# Designing a minibinder against a Frankiaceae barrel protein

The target is an allene oxide cyclase barrel-like domain-containing protein from Frankiaceae, possibly a single domain of it. Its binding site spans several strands, a short helical stretch and neighboring loops, mixing aromatic and charged side chains.

Target sequence: MPHPVSGTNTECLALAIAAPQAVLDEKVNVEYRQFFIKDEGFWEAEETPEPEGPAEGEFLSTGPDWIVVVSGAEYHVAAVRIEAWTAAPDRQGDDWELSTDFKFTCTTGELGVETLTTGPASEERITIGPPGKYYGRAYSKGRDEAAGQFADRDEIDEGTEQYLIQFWPA

Starting binder, 70 residues: MSEKEVIIRKVVMRLQKKNHRLKFRVLEAERDPDGIVDLILENEETGKKYEMRVKNLDKGVEILKYVEIQ

The two are predicted to dock like this:
């Protein structure tokens, strides 16, 4: 008989509470070393706000309603996962090569993954919560592997460079 | 990220603010010795091509030339 999952011990309870409220998984065409995460309100502003960053060694620039993600390679298809959390998640394990914390302000709370010139990664969106201020944490891996593939073969396998980007209310 | 890549983003965002669903291709992007970036753009809906010359600024870009070609 399977062990009861519903919380007669601490291990079961811990597993029950460690999950995001929403997830979006995308493959995104990286163009000119960048792709974006945009709140739907990005398009309503009269001017594009200048993003801040990235700081040395970082890979995100943030501005109102958008994030610029700086890839390790100029042209390829990266894998991107966005998670909405109700509170700060535990830090991810050692598989990730880079990480950074960030702050983000959004007008609608509905986000999509966008390319520079070829439109959104898909028609899918993720709602991270109401309009307002968010904290976030982003992770990247596969940057050196992608660079090695390109140096060796002049192409990068889809999904070699990977991102996890998490949001929770400030 | 190189100055060329930043300028291209600034240009794209500026064009898409006027038509936020605008799709186009950057066919060529060359940085000349003066630090100015020359772009050839193609509007994917109309097929029309444009030449643009831009200079990077702390905030935004300065468009020095923007004309339809062929």
């Amino acid at each position: 008989m399977p062990h009861p999952v519903s919380g007669t011990n601490t291990e079961c309870l811990a597993l029950a509470i460690a999950a995001p409220q929403a997830v979006l998984d995308e493959k995104v065409n990286v163009e000119y070393r960048q792709f974006f995460i945009k709140d739907e309100g990005f398009w309503e502003a009269e001017e594009t706000p200048e993003p801040e960053g990235p700081a040395e060694g970082e890979f995100l620039s943030t501005g109102p309603d958008w994030i610029v993600v700086v890839s390790g390679a100029e042209y390829h298809v990266a894998a991107v996962r966005i998670e909405a959390w109700t509170a700060a998640p535990d830090r991810q394990g050692d598989d990730w090569e880079l990480s950074t914390d960030f702050k983000f302000t959004c007008t609608t709370g509905e986000l999509g993954v966008e390319t520079l010139t070829t439109g959104p990664a898909s028609e899918e969106r993720i709602t991270i919560g109401p309009p307002g201020k968010y904290y976030g944490r982003a992770y990247s891996k596969g940057r050196d592997e992608a660079a090695g593939q390109f140096a060796d073969r002049d192409e990068i396998d889809e999904g070699t460079e990977q991102y996890l980007i998490q949001f929770w209310p400030a | 990220m190189s100055e060329k890549e930043v300028i291209i983003r600034k240009v794209v965002m500026r064009l898409q603010k006027k038509n936020h669903r605008l799709k186009f291709r950057v066919l060529e992007a060359e940085r000349d010795p003066d630090g100015i970036v020359d772009l050839i753009l193609e509007n994917e809906e109309t097929g029309k091509k444009y030449e643009m010359r831009v200079k990077n600024l702390d905030k935004g870009v300065e468009i020095l030339k923007y004309v339809e070609i062929q």

All structures and binding effects here come from prediction, not from laboratory measurement. Each variant is built on and compared with the best design so far, and its mutations carry forward only if predicted binding improves.

## The first helix and the following loop

Does p.Glu5Val with p.Ile8Met improve on the starting binder? Both original helix residues touch target Tyr32, and Glu5 also forms a salt bridge with target Arg33 and a backbone hydrogen bond with Gln34.

Result: No, predicted binding falls sharply. Both replacements still touch Tyr32, but valine cannot make glutamate's polar bonds, a likely cost.

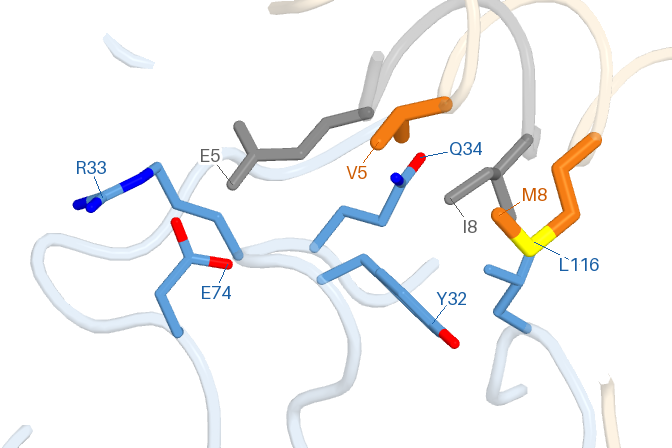
p.Glu5Val and p.Ile8Met near target Tyr32 and Arg33, with old side chains gray, new ones orange and target residues blue. In every panel, a dashed line is a polar contact in that particular model; the discussion ignores those that don't recur across predictions.

What do p.Met13Thr and p.His20Arg do to binding? Met13 rests against target Phe42 and Trp66, and His20, in the following loop, against target Trp43.

Result: They enhance predicted binding, and both carry forward. Thr13 keeps only Phe42. Arg20 retains Trp43 and pairs with target Glu40, which plausibly outweighs its proximity to the target's positive Arg125.

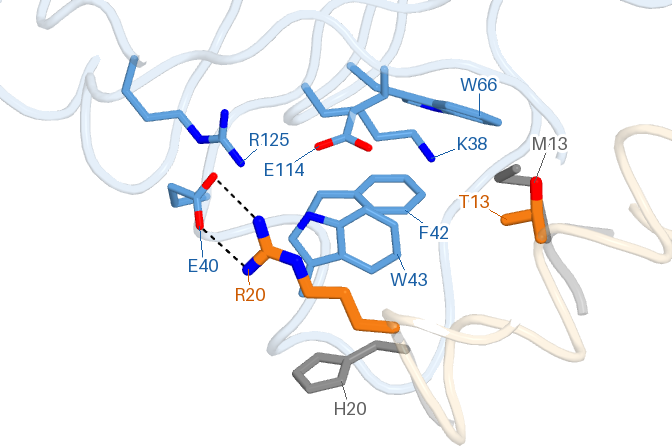
p.Met13Thr and p.His20Arg near target Glu40, Phe42 and Trp43.

Is binding gained or reduced with p.Glu5Ala, p.Ile8His and p.Phe24Glu? Glu5 and Ile8 meet target Tyr32, Glu5 also bonds to Arg33 and Gln34, and Phe24, on the first strand, grazes target Thr117.

Result: Greatly reduced, by prediction. The Tyr32 contacts from positions 5 and 8 persist, but the Arg33 salt bridge disappears again, as does binder Val26's contact with Tyr32. Either loss may contribute.

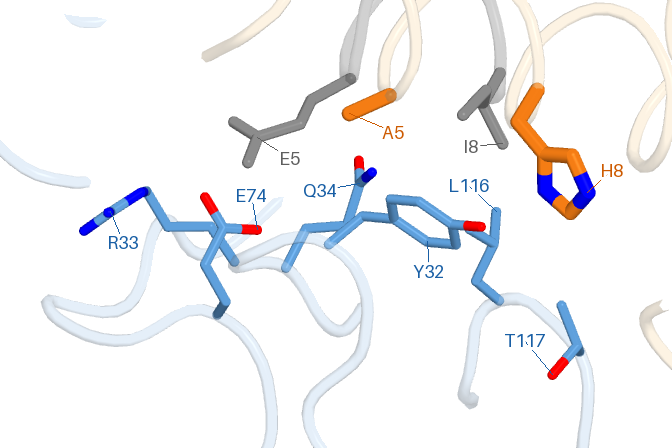
p.Glu5Ala and p.Ile8His beside target Tyr32, Arg33 and Gln34.

Is a variant with p.Met1Asp, p.Ile8Tyr and p.Arg9Leu an improvement? Met1 touches target Gln34 and Val70, and Ile8 touches Tyr32. Arg9 lies across target Gln34, Phe36, Trp66, Val68 and Leu116, hydrogen bonding to Gln34 and pairing with Glu50.

Result: No, it is a large predicted step backward. No reliable binding arrangement emerges, so contacts cannot explain it, although losing the well-connected Arg9 is a reasonable suspect.

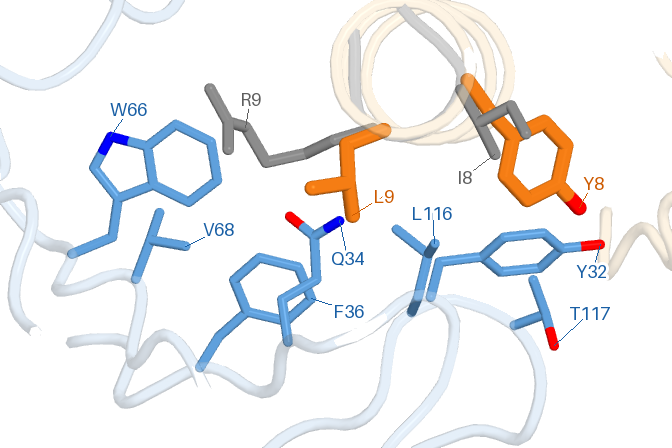
p.Arg9Leu and p.Ile8Tyr, laid onto the earlier design's pose, near target Tyr32, Phe36 and Trp66.

## Around the target's Phe42 and Trp43

How do p.Gln16Trp, p.Lys17Leu and p.Lys23Gln affect binding? Gln16 hydrogen bonds to target Leu116's backbone. Lys17 touches target Phe42 and bonds to Thr48 and the backbone of Phe42 and Ala45. Lys23 touches target Thr118.

Result: They severely impair predicted binding. Trp16 reaches target Trp43, Leu116 and Thr117, but Leu17 loses the hydrogen bonds, Gln23 disengages and binder Arg20 leaves its partners. Added packing apparently cannot compensate.

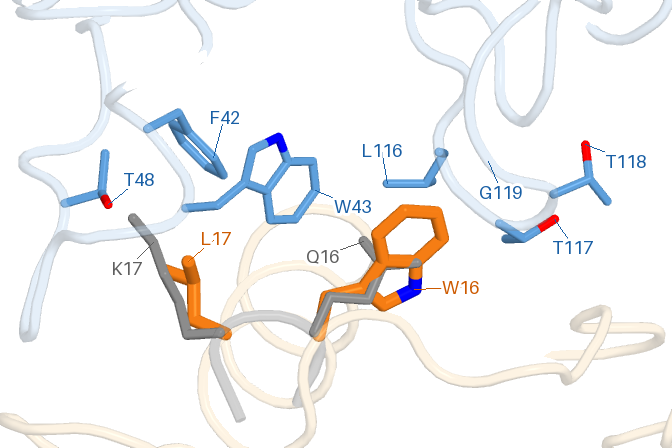
p.Lys17Leu and p.Gln16Trp near target Phe42, Trp43 and Leu116.

Is binding gained or reduced with p.Lys17Phe and p.Arg20Phe? Lys17 bonds to target Phe42, Ala45 and Thr48, while Arg20 engages Glu40 and Trp43.

Result: Predicted binding is greatly reduced. Phe17 spreads across target Phe42, Trp43 and Glu47 through Pro49, but Phe20 finds no stable partner. The rings offer neither charge nor hydrogen bond donors, which this region seems to favor.

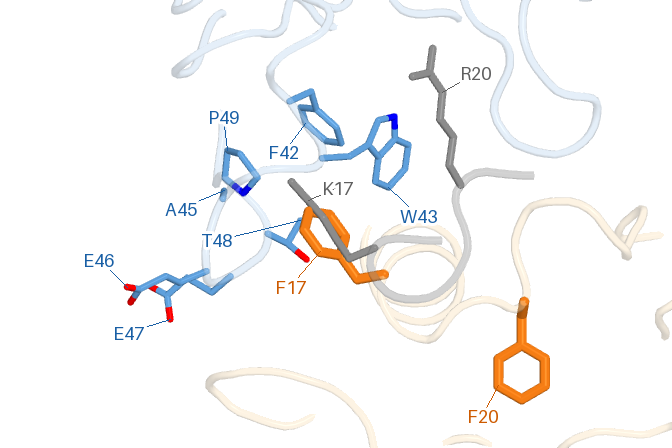
p.Lys17Phe and p.Arg20Phe with target Phe42, Trp43 and Thr48.

Do p.Glu5Asp, p.Arg9Gln and p.Lys17Arg improve on the best design so far? The original residues bond to target Arg33, to Gln34 and Glu50, and to Phe42, Ala45 and Thr48, respectively.

Result: No, they are a predicted step backward. Arg17 preserves its hydrogen bonds and adds one to target Glu47's backbone. However, the shorter Asp5 misses Arg33, and Gln9 loses its polar bonds plus target Trp66 and Val68, probably offsetting that addition.

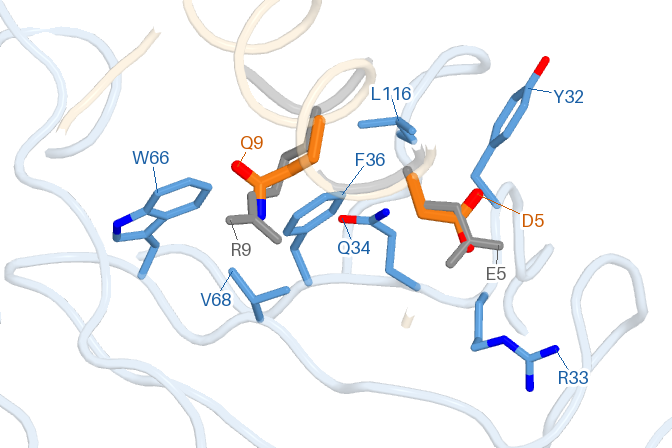
p.Arg9Gln and p.Glu5Asp near target Arg33, Gln34 and Phe36.

What do p.Lys10Ser, p.Arg20Met and p.Asp58Asn do to binding? Lys10 touches target Glu50, loop residue Asp58 only brushes it, and Arg20 holds target Glu40 and Trp43.

Result: They strongly impair predicted binding. Ser10 hardly reaches Glu50, and Met20 and Asn58 make no lasting contact. Removing positive charges beside target glutamates is the likely cost.

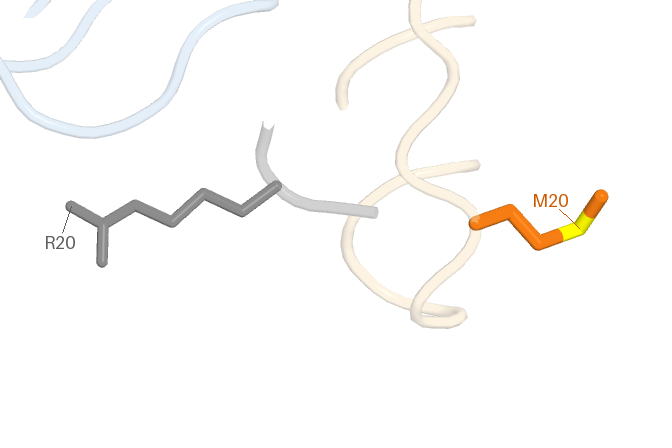
p.Arg20Met, with the old binder laid onto the new pose and no target residue close enough to draw.

Is binding gained or reduced with p.Thr13Phe, p.Arg20Trp and p.Asp58Lys? Thr13 touches target Phe42, Arg20 engages Glu40 and Trp43, and Asp58 skims Glu50.

Result: Greatly reduced in the prediction. Phe13 adds target Phe36, Lys38, Pro51 and Trp66, yet Trp20 and Lys58 stay unengaged and binder Arg9 loses Glu50. The missing salt bridges may outweigh the extra packing.

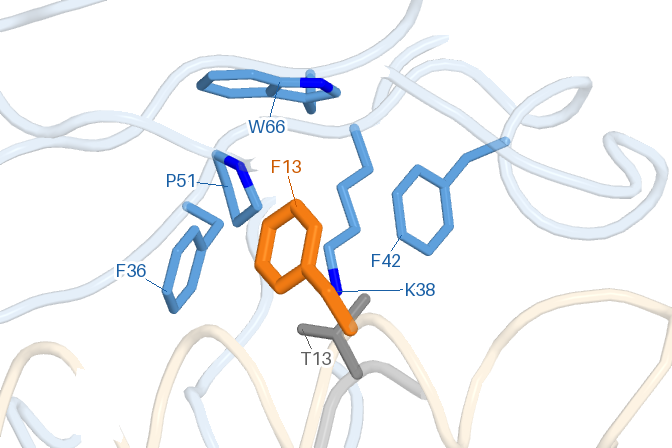
p.Thr13Phe among target Phe36, Phe42 and Trp66.

## The strand surface and its edges

Is a variant with p.Arg9Ala, p.Gln16Ala and p.Gly60Asp an improvement? Arg9 covers the target's Phe36 and Trp66 patch, Gln16 bonds to Leu116's backbone, and Gly60, on the fourth strand, just reaches target Glu50.

Result: No, predicted binding is far poorer, with no dependable placement. Stripping two side chains and adding an acid near Glu50 could each hurt, but no contacts are available to confirm this.

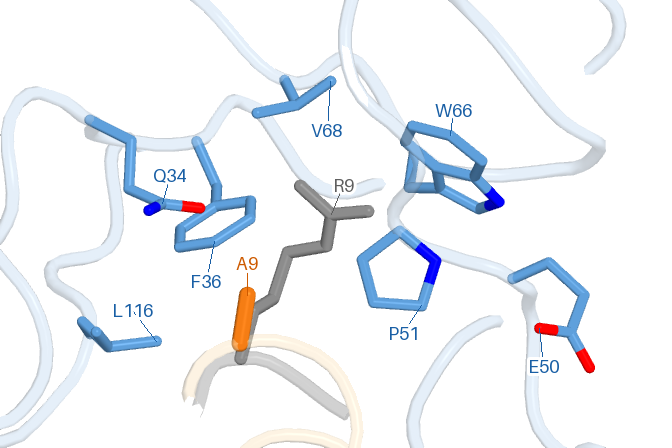
p.Arg9Ala with target Phe36, Glu50 and Trp66.

How do p.Arg9Pro, p.Lys23Leu and p.Phe24Tyr affect binding? Arg9 spans target Gln34, Phe36, Trp66 and Glu50, Lys23 touches Thr118, and Phe24 grazes Thr117.

Result: They severely impair predicted binding. Pro9 touches only target Tyr32, Gln34 and Leu116, and proline may also distort the helix. Leu23 and Tyr24 make marginal contacts.

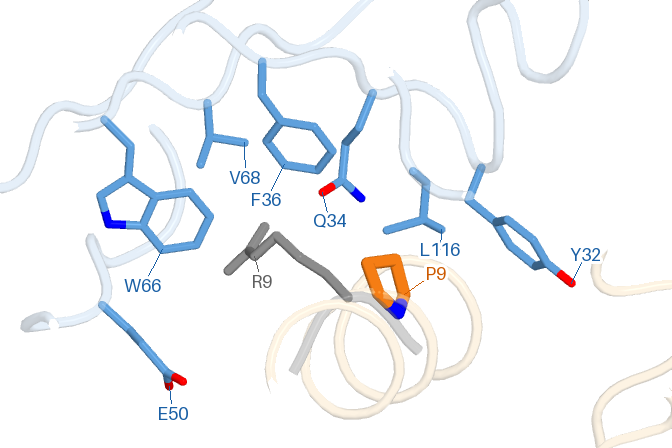
p.Arg9Pro near target Tyr32, Gln34 and Leu116.

Is binding gained or reduced with p.Met1Leu and p.Arg20Gly? Met1 rests on target Gln34 and Val70, and Arg20 engages Glu40 and Trp43.

Result: Reduced, by prediction. Leu1 adds target Arg33, while Gly20 loses both partners. Binder Arg21 takes over Glu40 and Trp43, perhaps softening the loss.

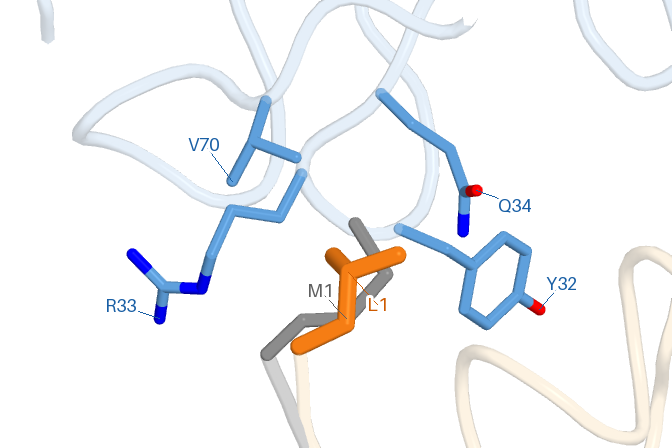
p.Met1Leu beside target Arg33, Gln34 and Val70.

Do p.Arg9Val, p.Lys23His and p.Phe24His improve binding? Arg9 lies over target Phe36 and Trp66 and pairs with Glu50, Lys23 meets Thr118, and Phe24 brushes Thr117.

Result: No, they are a major predicted setback. The binder's placement is too uncertain to show why, though valine lacks arginine's reach and charge.

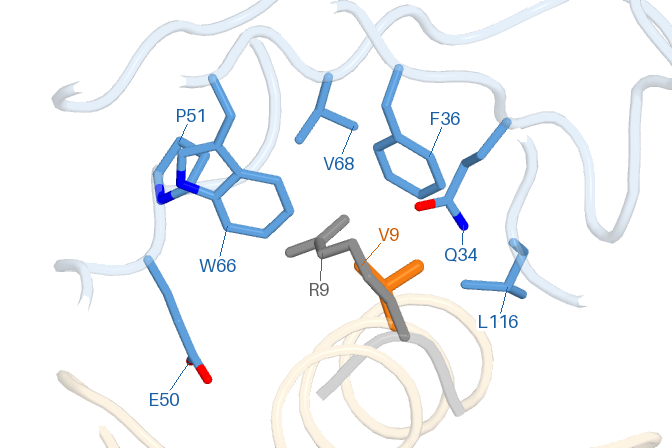
p.Arg9Val with target Gln34, Phe36 and Trp66.

## The Glu50 and Leu116 loops

What do p.Lys10Arg, p.Val12Met and p.Asp34Asn do to binding? Lys10 touches target Glu50, Val12 touches target Leu116, and the binder's loop residue Asp34 has no regular partner.

Result: They enhance predicted binding, and all three carry forward. Arg10 forms a salt bridge with Glu50, and the longer Met12 adds target Thr117. Either could explain the gain, while Asn34 remains unengaged.

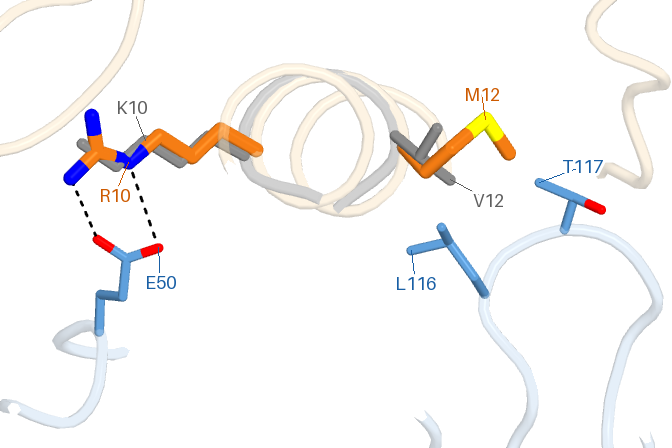
p.Val12Met and p.Lys10Arg with target Glu50, Leu116 and Thr117.

Is binding gained or reduced with p.Glu5Gln, p.Met12Tyr and p.Lys17Val? Glu5 pairs with target Arg33 near the like-charged Glu74, Met12 covers Leu116 and Thr117, and Lys17 bonds to Phe42, Ala45 and Thr48.

Result: Predicted binding is greatly reduced. Gln5 trades its salt bridge for a hydrogen bond to Glu74, Tyr12 keeps both partners, and Val17 merely touches Thr48. Binder Phe24 also loses backbone bonds with Thr117. The net polar loss is probably responsible.

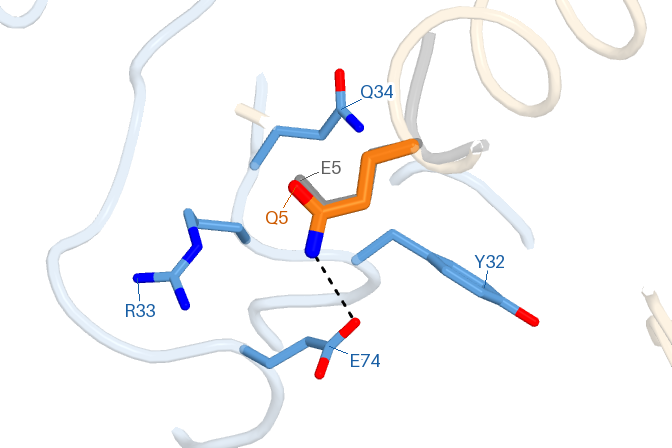
p.Glu5Gln among target Arg33, Gln34 and Glu74.

Do p.Arg9Leu, p.Arg10Tyr and p.Lys23Ser improve on the best design so far? Both arginines pair with target Glu50, Arg9 also covers the Phe36 patch, and Lys23 touches Thr118.

Result: No, predicted binding drops steeply. Leu9 touches target Phe36, Pro51 and Leu116, Tyr10 rests against Glu50, and Ser23 scarcely reaches the target. Binder Arg14 picks up Glu50, apparently without making up for the lost salt bridges.

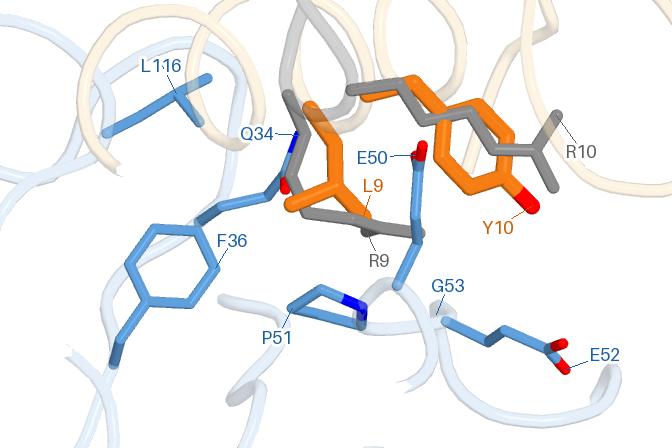
p.Arg9Leu and p.Arg10Tyr near target Phe36, Glu50 and Pro51.

How do p.Arg20Leu and p.Leu22Trp affect binding? Arg20 holds target Glu40 and Trp43, while its loop neighbor Leu22 grazes Thr117.

Result: They impair predicted binding. Leu20 disengages, while Trp22 lies against target Trp43, Glu114, Thr117, Gly119 and Pro120. That packing may only partly offset losing the Glu40 salt bridge.

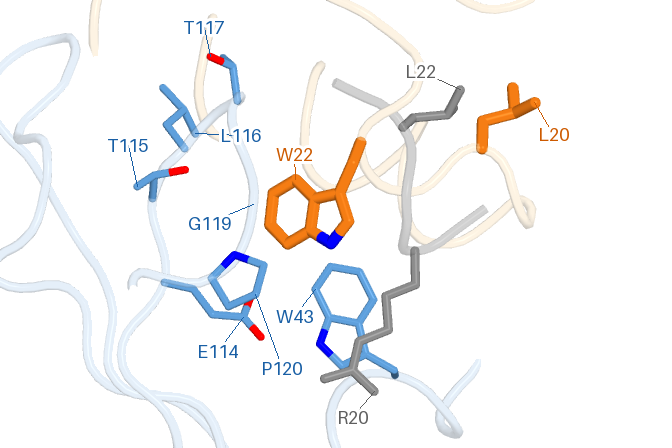
p.Leu22Trp and p.Arg20Leu near target Trp43, Glu114 and Thr117.

Is binding gained or reduced with p.Arg9Gln, p.Gln16Arg and p.Arg25Lys? Arg9 bonds to target Gln34 and Glu50 across the aromatic patch. Gln16 now only skims target Trp43, Leu116 and Thr117, and Arg25 has no stable partner.

Result: Neither; predicted binding is about unchanged, and the mutations are not kept. Gln9 retains Gln34, Phe36 and Leu116 but loses Trp66 and Glu50. Arg16 may compensate by touching Trp43, pairing with target Glu114 and bonding to Thr115's backbone, despite nearby target Lys38. Lys25 stays unengaged.

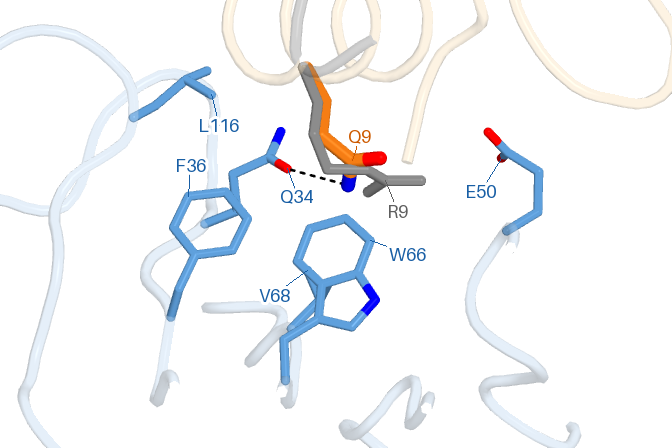
p.Arg9Gln near target Gln34, Phe36 and Leu116.

Is a variant with p.Arg9His, p.Arg20Lys and p.Val26Tyr an improvement? Arg9 spans target Gln34, the aromatic patch and Glu50, Arg20 engages Glu40 and Trp43, and Val26 touches Tyr32.

Result: No, it is a large predicted step backward. Lys20 and Tyr26 keep their partners. His9 retains Gln34 and the aromatics but loses Glu50 and Leu116, as Glu50 is also lost in the milder Gln9 variants, so the contacts do not fully explain the drop.

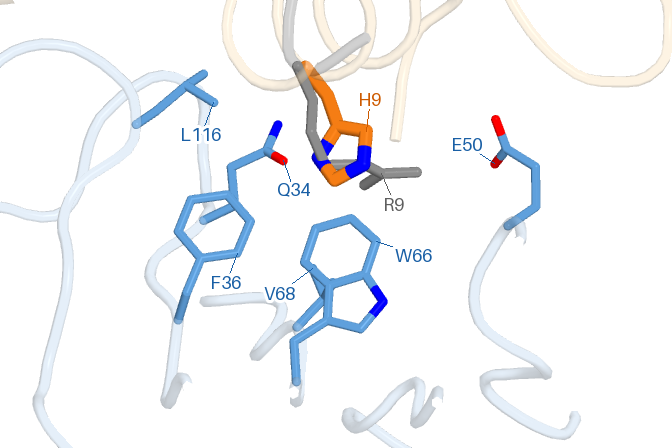
p.Arg9His with target Gln34, Phe36 and Trp66.

## What the target wants from a binder

The best design overall combines p.Lys10Arg, p.Val12Met, p.Met13Thr, p.His20Arg and p.Asp34Asn. Its interface is confidently modelled, and its predicted binding is far better than the starting binder's.

Final sequence: MSEKEVIIRRVMTRLQKKNRRLKFRVLEAERDPNGIVDLILENEETGKKYEMRVKNLDKGVEILKYVEIQ

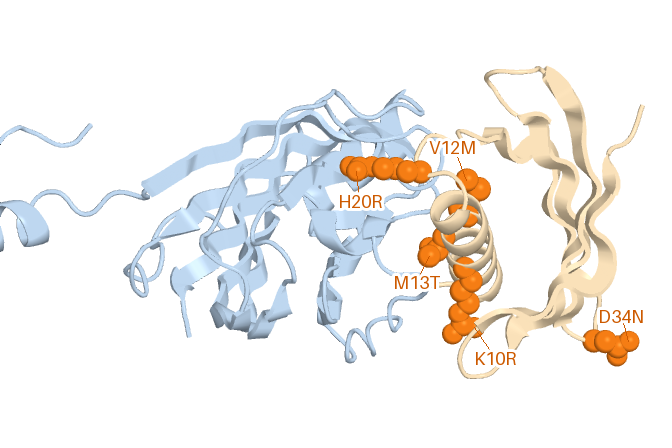
The whole final complex, with the target pale blue, the binder pale orange and side chains that differ from the start as orange spheres.

Because mutations always arrive together, preferences at single positions remain inferences. The predictions favor long side chains that both pack and make polar bonds. On the binder's first helix, that means glutamate at 5 for target Arg33, arginine at 9 for Gln34, the aromatic patch and Glu50, and arginine at 10 for Glu50. Position 17 suits a donor such as lysine for target Thr48 and the nearby backbone, and loop position 20 suits arginine for Glu40 and Trp43.

Around these, the favored design uses nonpolar Ile8, Met12 and Val26 against target Tyr32 and Leu116, with Lys23 and Phe24's backbone meeting the Thr117 and Thr118 loop. The predictions argue against shortening Glu5, placing small or nonpolar residues at 9, and trading the charges at 17 or 20 for hydrophobic bulk, even when other packing increases.